# Refining a minibinder against ribonuclease VapC

The target was ribonuclease VapC from the Terrabacteria group, possibly a single domain of the protein. Its binding site spanned helices and adjoining loops, where hydrophobic side chains lay among charged residues and exposed backbone.

Target sequence: MIYFDTSALVKLVCEEPETKALRAWMDERPTAGRATSSLARVELIRAVRHEGDAAIRLASMILVELDNVTMTFDLLDTAGALPFQLKSLDAIHLTSAMRFRGDLEAFVTYDRRLATAAHDAGLPVAAPA

Starting binder, 63 residues: MSRKYRRRNLAIFGQAPDLSPREFLEAFRELYREMKADPDSGYTPGQERFFEAMIAELERRLQ

Every gain, loss and neutral effect described here was estimated by computation rather than measured, as was every structure. Each mutant was compared with its parent, the best design up to that point.

## 1. Position 7

Mutating binder arginine 7 to glutamate was expected to hurt. Arg7, in helix 1, had no stable contact with the target, yet the mutant could not be placed reliably. Repulsion from the target's nearby Asp103 was one possible cause. The parent was retained.

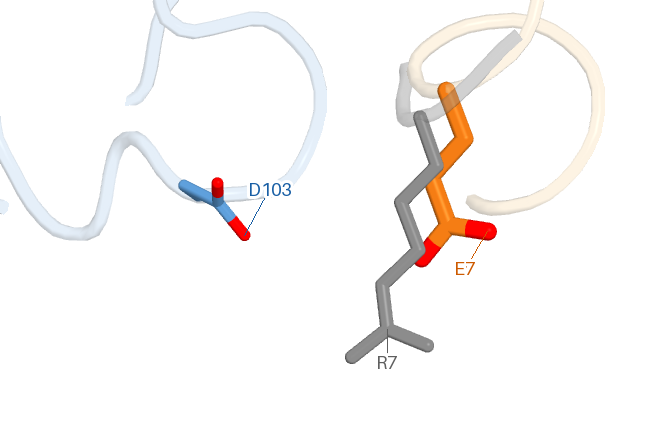
Arginine 7 to glutamate near target Asp103, with the old side chain gray, the new one orange and the target blue. These views use one predicted model apiece and draw its polar contacts as dashes; the description keeps to bonds found in a majority of the models.

## 2. Positions 9, 14 and 47

Together, asparagine 9 to leucine, glycine 14 to leucine and glutamine 47 to aspartate were expected to hurt. The original binder residues had formed hydrogen bonds with target Ala121, Arg101 and His119, respectively. The mutant had no dependable binding geometry and was dropped, with no single mutation identifiable as the cause.

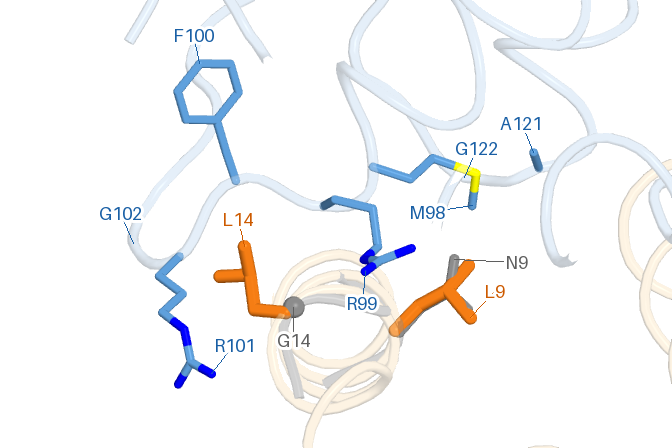
Glycine 14 to leucine and asparagine 9 to leucine, overlaid on the parent's pose near target Arg101 and Ala121.

## 3. Positions 9, 10 and 47

Asparagine 9 to methionine, leucine 10 to methionine and glutamine 47 to asparagine were jointly expected to help greatly. In binder helix 1, Met9 packed against target Ala121, replacing a hydrogen bond. Met10 kept the contact with target Met98 and exchanged Leu123 for Phe100 and Leu104. In helix 3, the shorter Asn47 hydrogen-bonded to the backbone of target Asp120 instead of His119.

Among other shifts, binder Arg49 gained a salt bridge to Asp120, while binder Phe50 lost contact with that residue. Flexible methionines may have fitted the hydrophobic surface better, although the mutations were not tested separately. All three were carried forward.

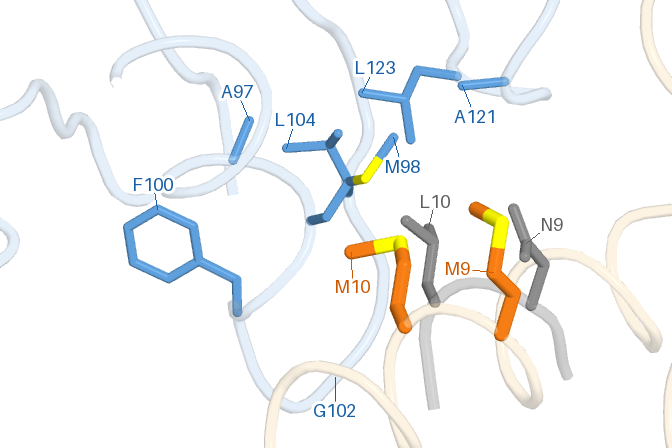
Leucine 10 to methionine and asparagine 9 to methionine, with target Met98, Phe100, Leu104 and Ala121.

## 4. Positions 7 and 46

Pairing arginine 7 to glutamate with glycine 46 to glutamate was expected to hurt severely. In this parent, Arg7 formed a salt bridge with target Asp103, and Gly46 in helix 3 grazed target Asp120. Both mutations put negative charge near an aspartate, which may explain why no credible complex emerged. Neither was kept.

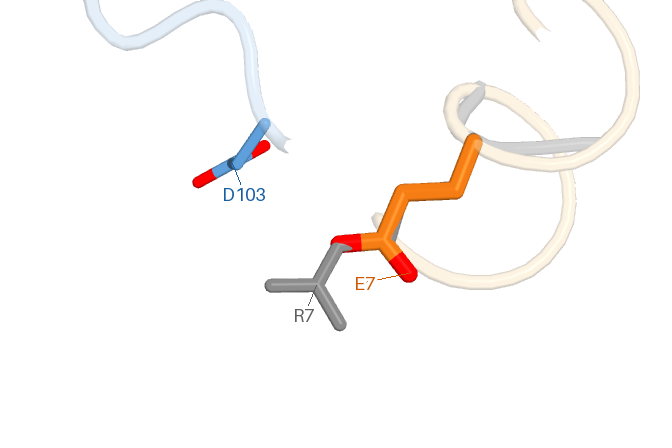
Arginine 7 to glutamate, overlaid on the parent's pose beside target Asp103.

## 5. Position 53

Alanine 53 to valine was expected to hurt greatly and was rejected. Ala53, in binder helix 3, had rested against target Pro83, whereas the mutant's placement was uncertain. The proline ring probably left room for a methyl group but not for a branched side chain.

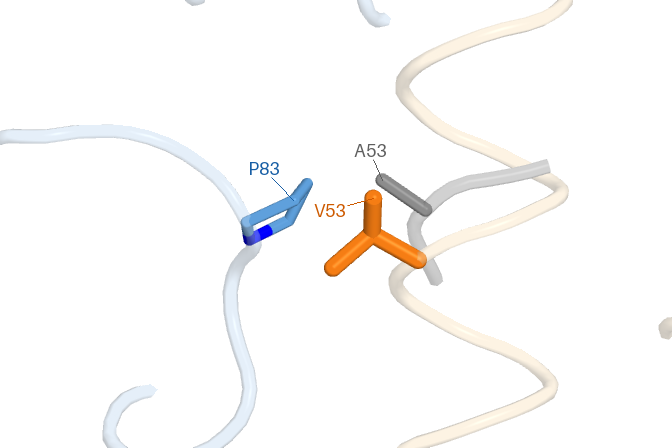
Alanine 53 to valine beside target Pro83.

## 6. Position 14

Changing glycine 14 to alanine was expected to help. Gly14 had only brushed target Arg99, but Ala14 packed against target Arg101 and hydrogen-bonded to it through the binder backbone. Alanine also favors helices more than glycine does, so it may have steadied helix 1. This mutant became the parent.

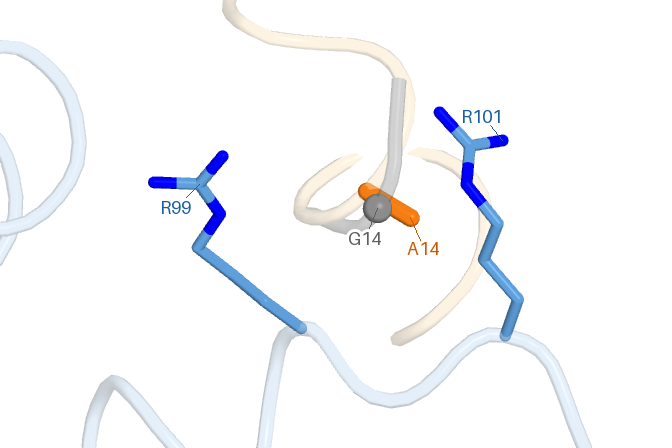
Glycine 14 to alanine, with target Arg99 and Arg101.

## 7. Position 16

Alanine 16 to valine was expected to help, and it was adopted. Ala16 in helix 1 had made no lasting contact, while Val16 just reached target Asp74 and Thr78. The larger side chain may have filled a little space at the rim, though such light contact offered only a partial explanation.

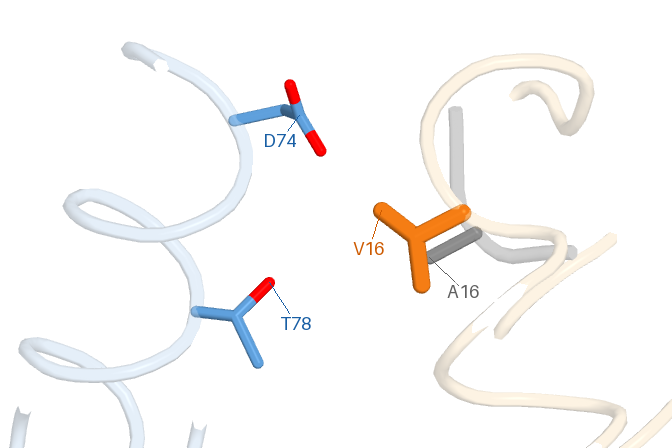
Alanine 16 to valine near target Asp74 and Thr78.

## 8. Position 54

Mutating methionine 54 to phenylalanine was expected to make little difference. Phe54 in helix 3 preserved the packing against target Ala81 and Leu82 and added Pro83. Elsewhere, binder Ala14 and Pro17 lost their respective contacts with target Arg99 and Asp74, perhaps offsetting the gain. Met54 stayed.

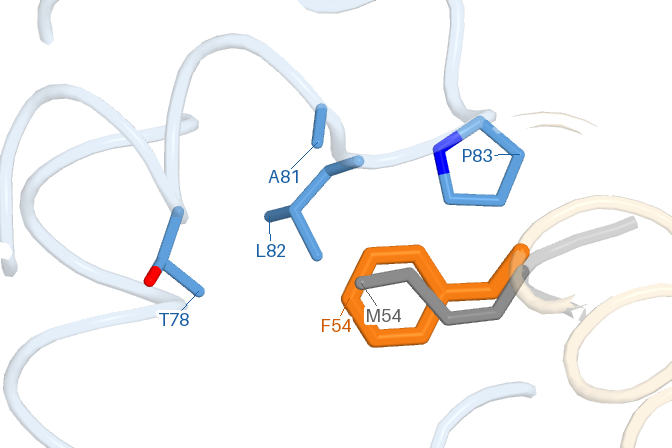
Methionine 54 to phenylalanine, with target Ala81, Leu82 and Pro83.

## 9. Positions 46 and 53

The combination of glycine 46 to tryptophan and alanine 53 to isoleucine was expected to hurt badly. The small helix 3 residues had faced target Asp120 and Pro83, and enlarging both left no reliable arrangement of the chains. Crowding seemed likely, as with Val53, but the tryptophan's share was unknown. The parent stood.

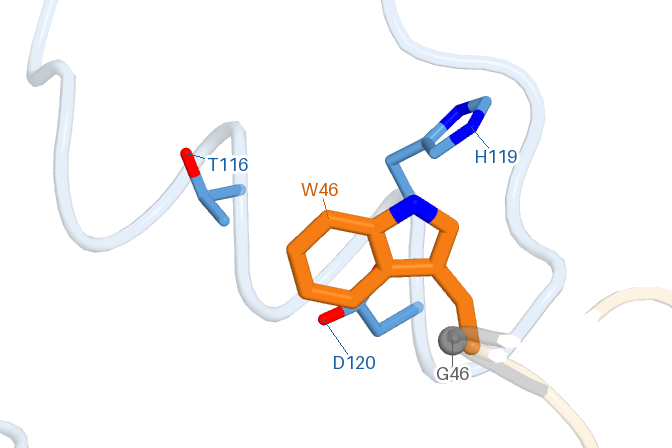
Glycine 46 to tryptophan, overlaid on the parent's pose near target Thr116, His119 and Asp120.

## 10. Position 1

At the binder's N-terminus, methionine 1 to isoleucine was expected to hurt. Either residue lay against target Gly122, so the contacts did not explain the difference. Met1 was retained.

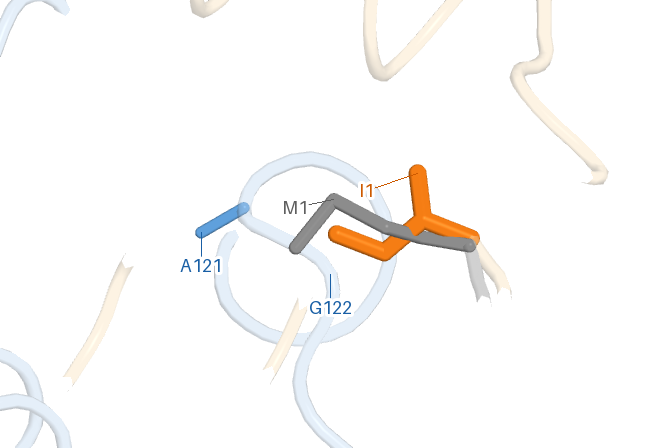
Methionine 1 to isoleucine beside target Ala121 and Gly122.

## 11. Positions 1, 54 and 61

Methionine 1 to glutamate, methionine 54 to arginine and arginine 61 to tyrosine were together expected to hurt greatly. Binder Met1 had touched target Gly122, while Met54 and Arg61 both met target Ala81, with Met54 also reaching Leu82. The mutant lacked a trustworthy orientation and was discarded. Placing a charge in the nonpolar contact at position 54 was a plausible but untested cause.

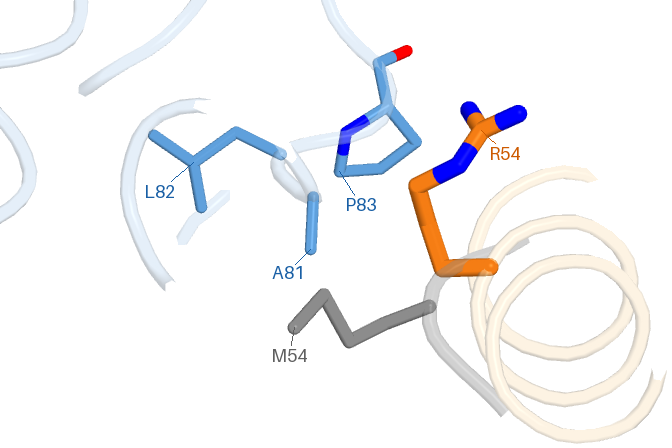
Methionine 54 to arginine, overlaid on the parent's pose near target Ala81, Leu82 and Pro83.

## 12. Position 6

Changing arginine 6 to tyrosine was expected to hurt severely. Arg6 in helix 1 had lain along target Gly122, Leu123 and Pro124, and the mutant could not be positioned with confidence. A rigid ring may have been unable to follow this loop as the flexible arginine did. Arg6 remained.

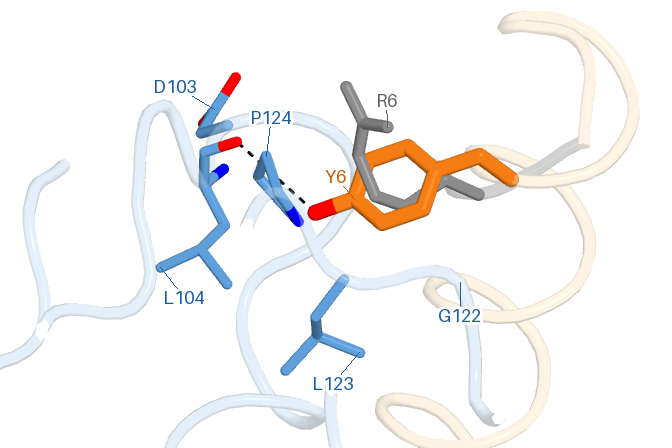
Arginine 6 to tyrosine, with target Gly122, Leu123 and Pro124.

## 13. Positions 15 and 43

Made together, glutamine 15 to alanine and tyrosine 43 to methionine were expected to help. Gln15 in helix 1 had skimmed target Arg101, whereas Ala15 made no persistent contact, and neither did the old or new residue at loop position 43. The contacts therefore left the gain unexplained, though an effect on the binder's own fold was possible. Both mutations entered the parent.

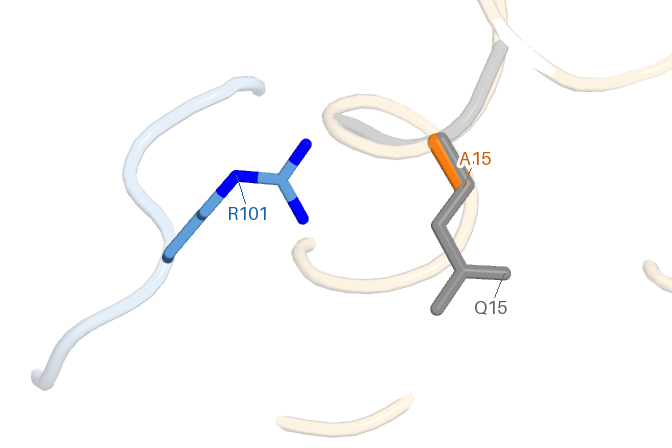
Glutamine 15 to alanine near target Arg101.

## 14. Positions 6 and 14

Arginine 6 to asparagine, combined with alanine 14 to tryptophan, was expected to hurt greatly. Arg6 had packed against target Leu123 and Pro124, and Ala14 against target Arg99 and Arg101. No convincing complex was found, and the pair was dropped. Asparagine may have been too short, tryptophan too bulky, or both.

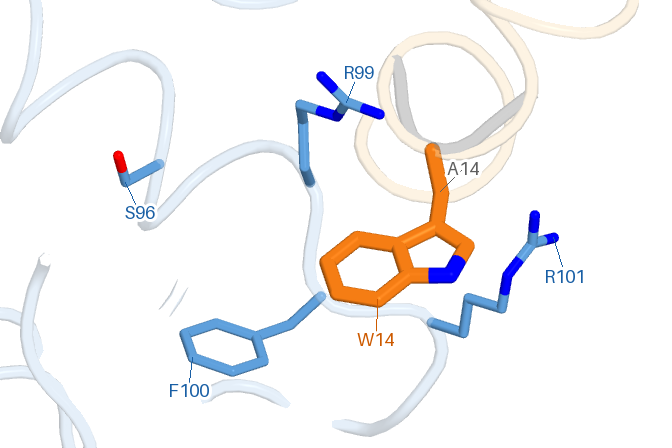
Alanine 14 to tryptophan, overlaid on the parent's pose near target Arg99 and Arg101.

## 15. Positions 7, 13 and 50

As a group, arginine 7 to tyrosine, phenylalanine 13 to histidine and phenylalanine 50 to valine were expected to hurt badly. Arg7 had paired with target Asp103. Phe13 had covered target Thr78, Met98 and Arg99, while Phe50 sat among target Pro83, Phe84, Met98 and Ala121. Losing a charge pair and much hydrophobic surface at once probably accounted for the mutant's uncertain placement. None of these mutations was kept.

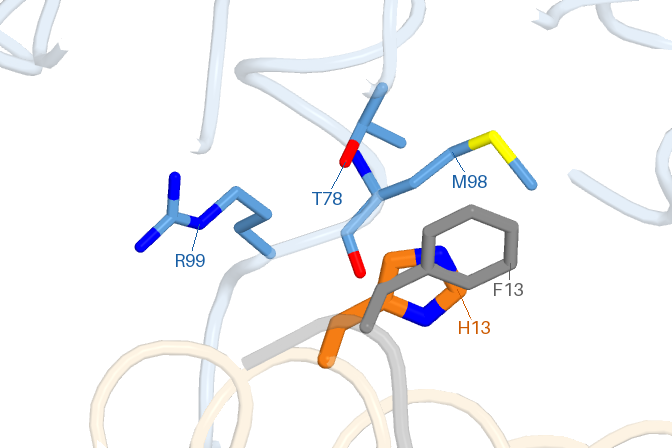
Phenylalanine 13 to histidine, overlaid on the parent's pose near target Thr78, Met98 and Arg99.

## 16. Position 47

Asparagine 47 to aspartate was expected to hurt severely and was rejected. Asn47 had hydrogen-bonded to the backbone of target Asp120, while the mutant had no well-defined binding mode. Aspartate is similar in size but lacks the amide's hydrogen-bond donor, so it probably lost that bond while also repelling Asp120.

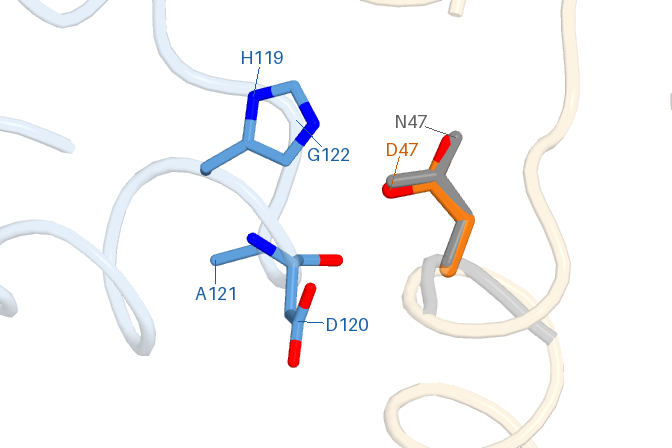
Asparagine 47 to aspartate, overlaid on the parent's pose near target His119, Asp120 and Ala121.

## The final design

The best design overall was mutant 13, which carried Met9, Met10, Ala14, Ala15, Val16, Met43 and Asn47. Relative to the start, these mutations together were expected to help greatly, and the interface was predicted with confidence.

Final sequence: MSRKYRRRMMAIFAAVPDLSPREFLEAFRELYREMKADPDSGMTPGNERFFEAMIAELERRLQ

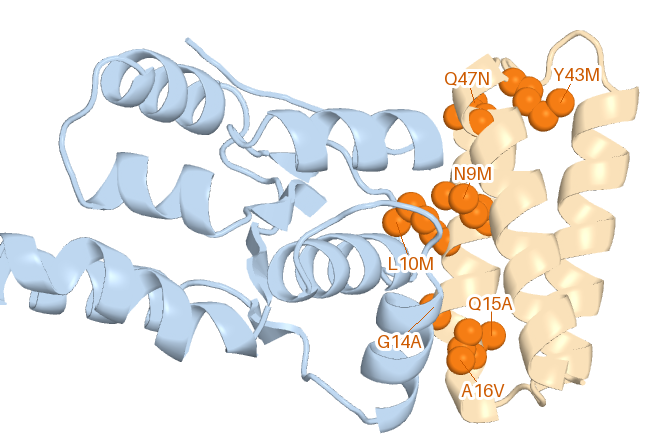
The final complex, with the target pale blue, the binder pale orange and side chains that differ from the start as orange spheres.

## What the target wanted from a binder

The predictions favored a hydrophobic center built from binder helices 1 and 3. Flexible Met9 and Met10 and aromatic Phe13 and Phe50 surrounded target Met98, while position 54 accepted either methionine or phenylalanine against target Ala81 and Leu82. Alanine was preferred at position 14, beside target Arg99 and Arg101, and at position 53, against target Pro83. Valine was favored over alanine at peripheral position 16.

Around this center, the favored design used a neutral amide, Asn47, to bond with the backbone of target Asp120. Binder Arg3 and Arg7 paired with target Asp103, Arg49 paired with target Asp120, and the long Arg6 followed the loop at target Leu123 and Pro124.

The predictions argued against acidic residues at binder positions 7 and 47, branching at 53, tyrosine at 6 and isoleucine at 1. Bulky residues at 14 or 46, a charge at 54 and replacement of the central phenylalanines also appeared unfavorable, though only in mutants that carried other changes.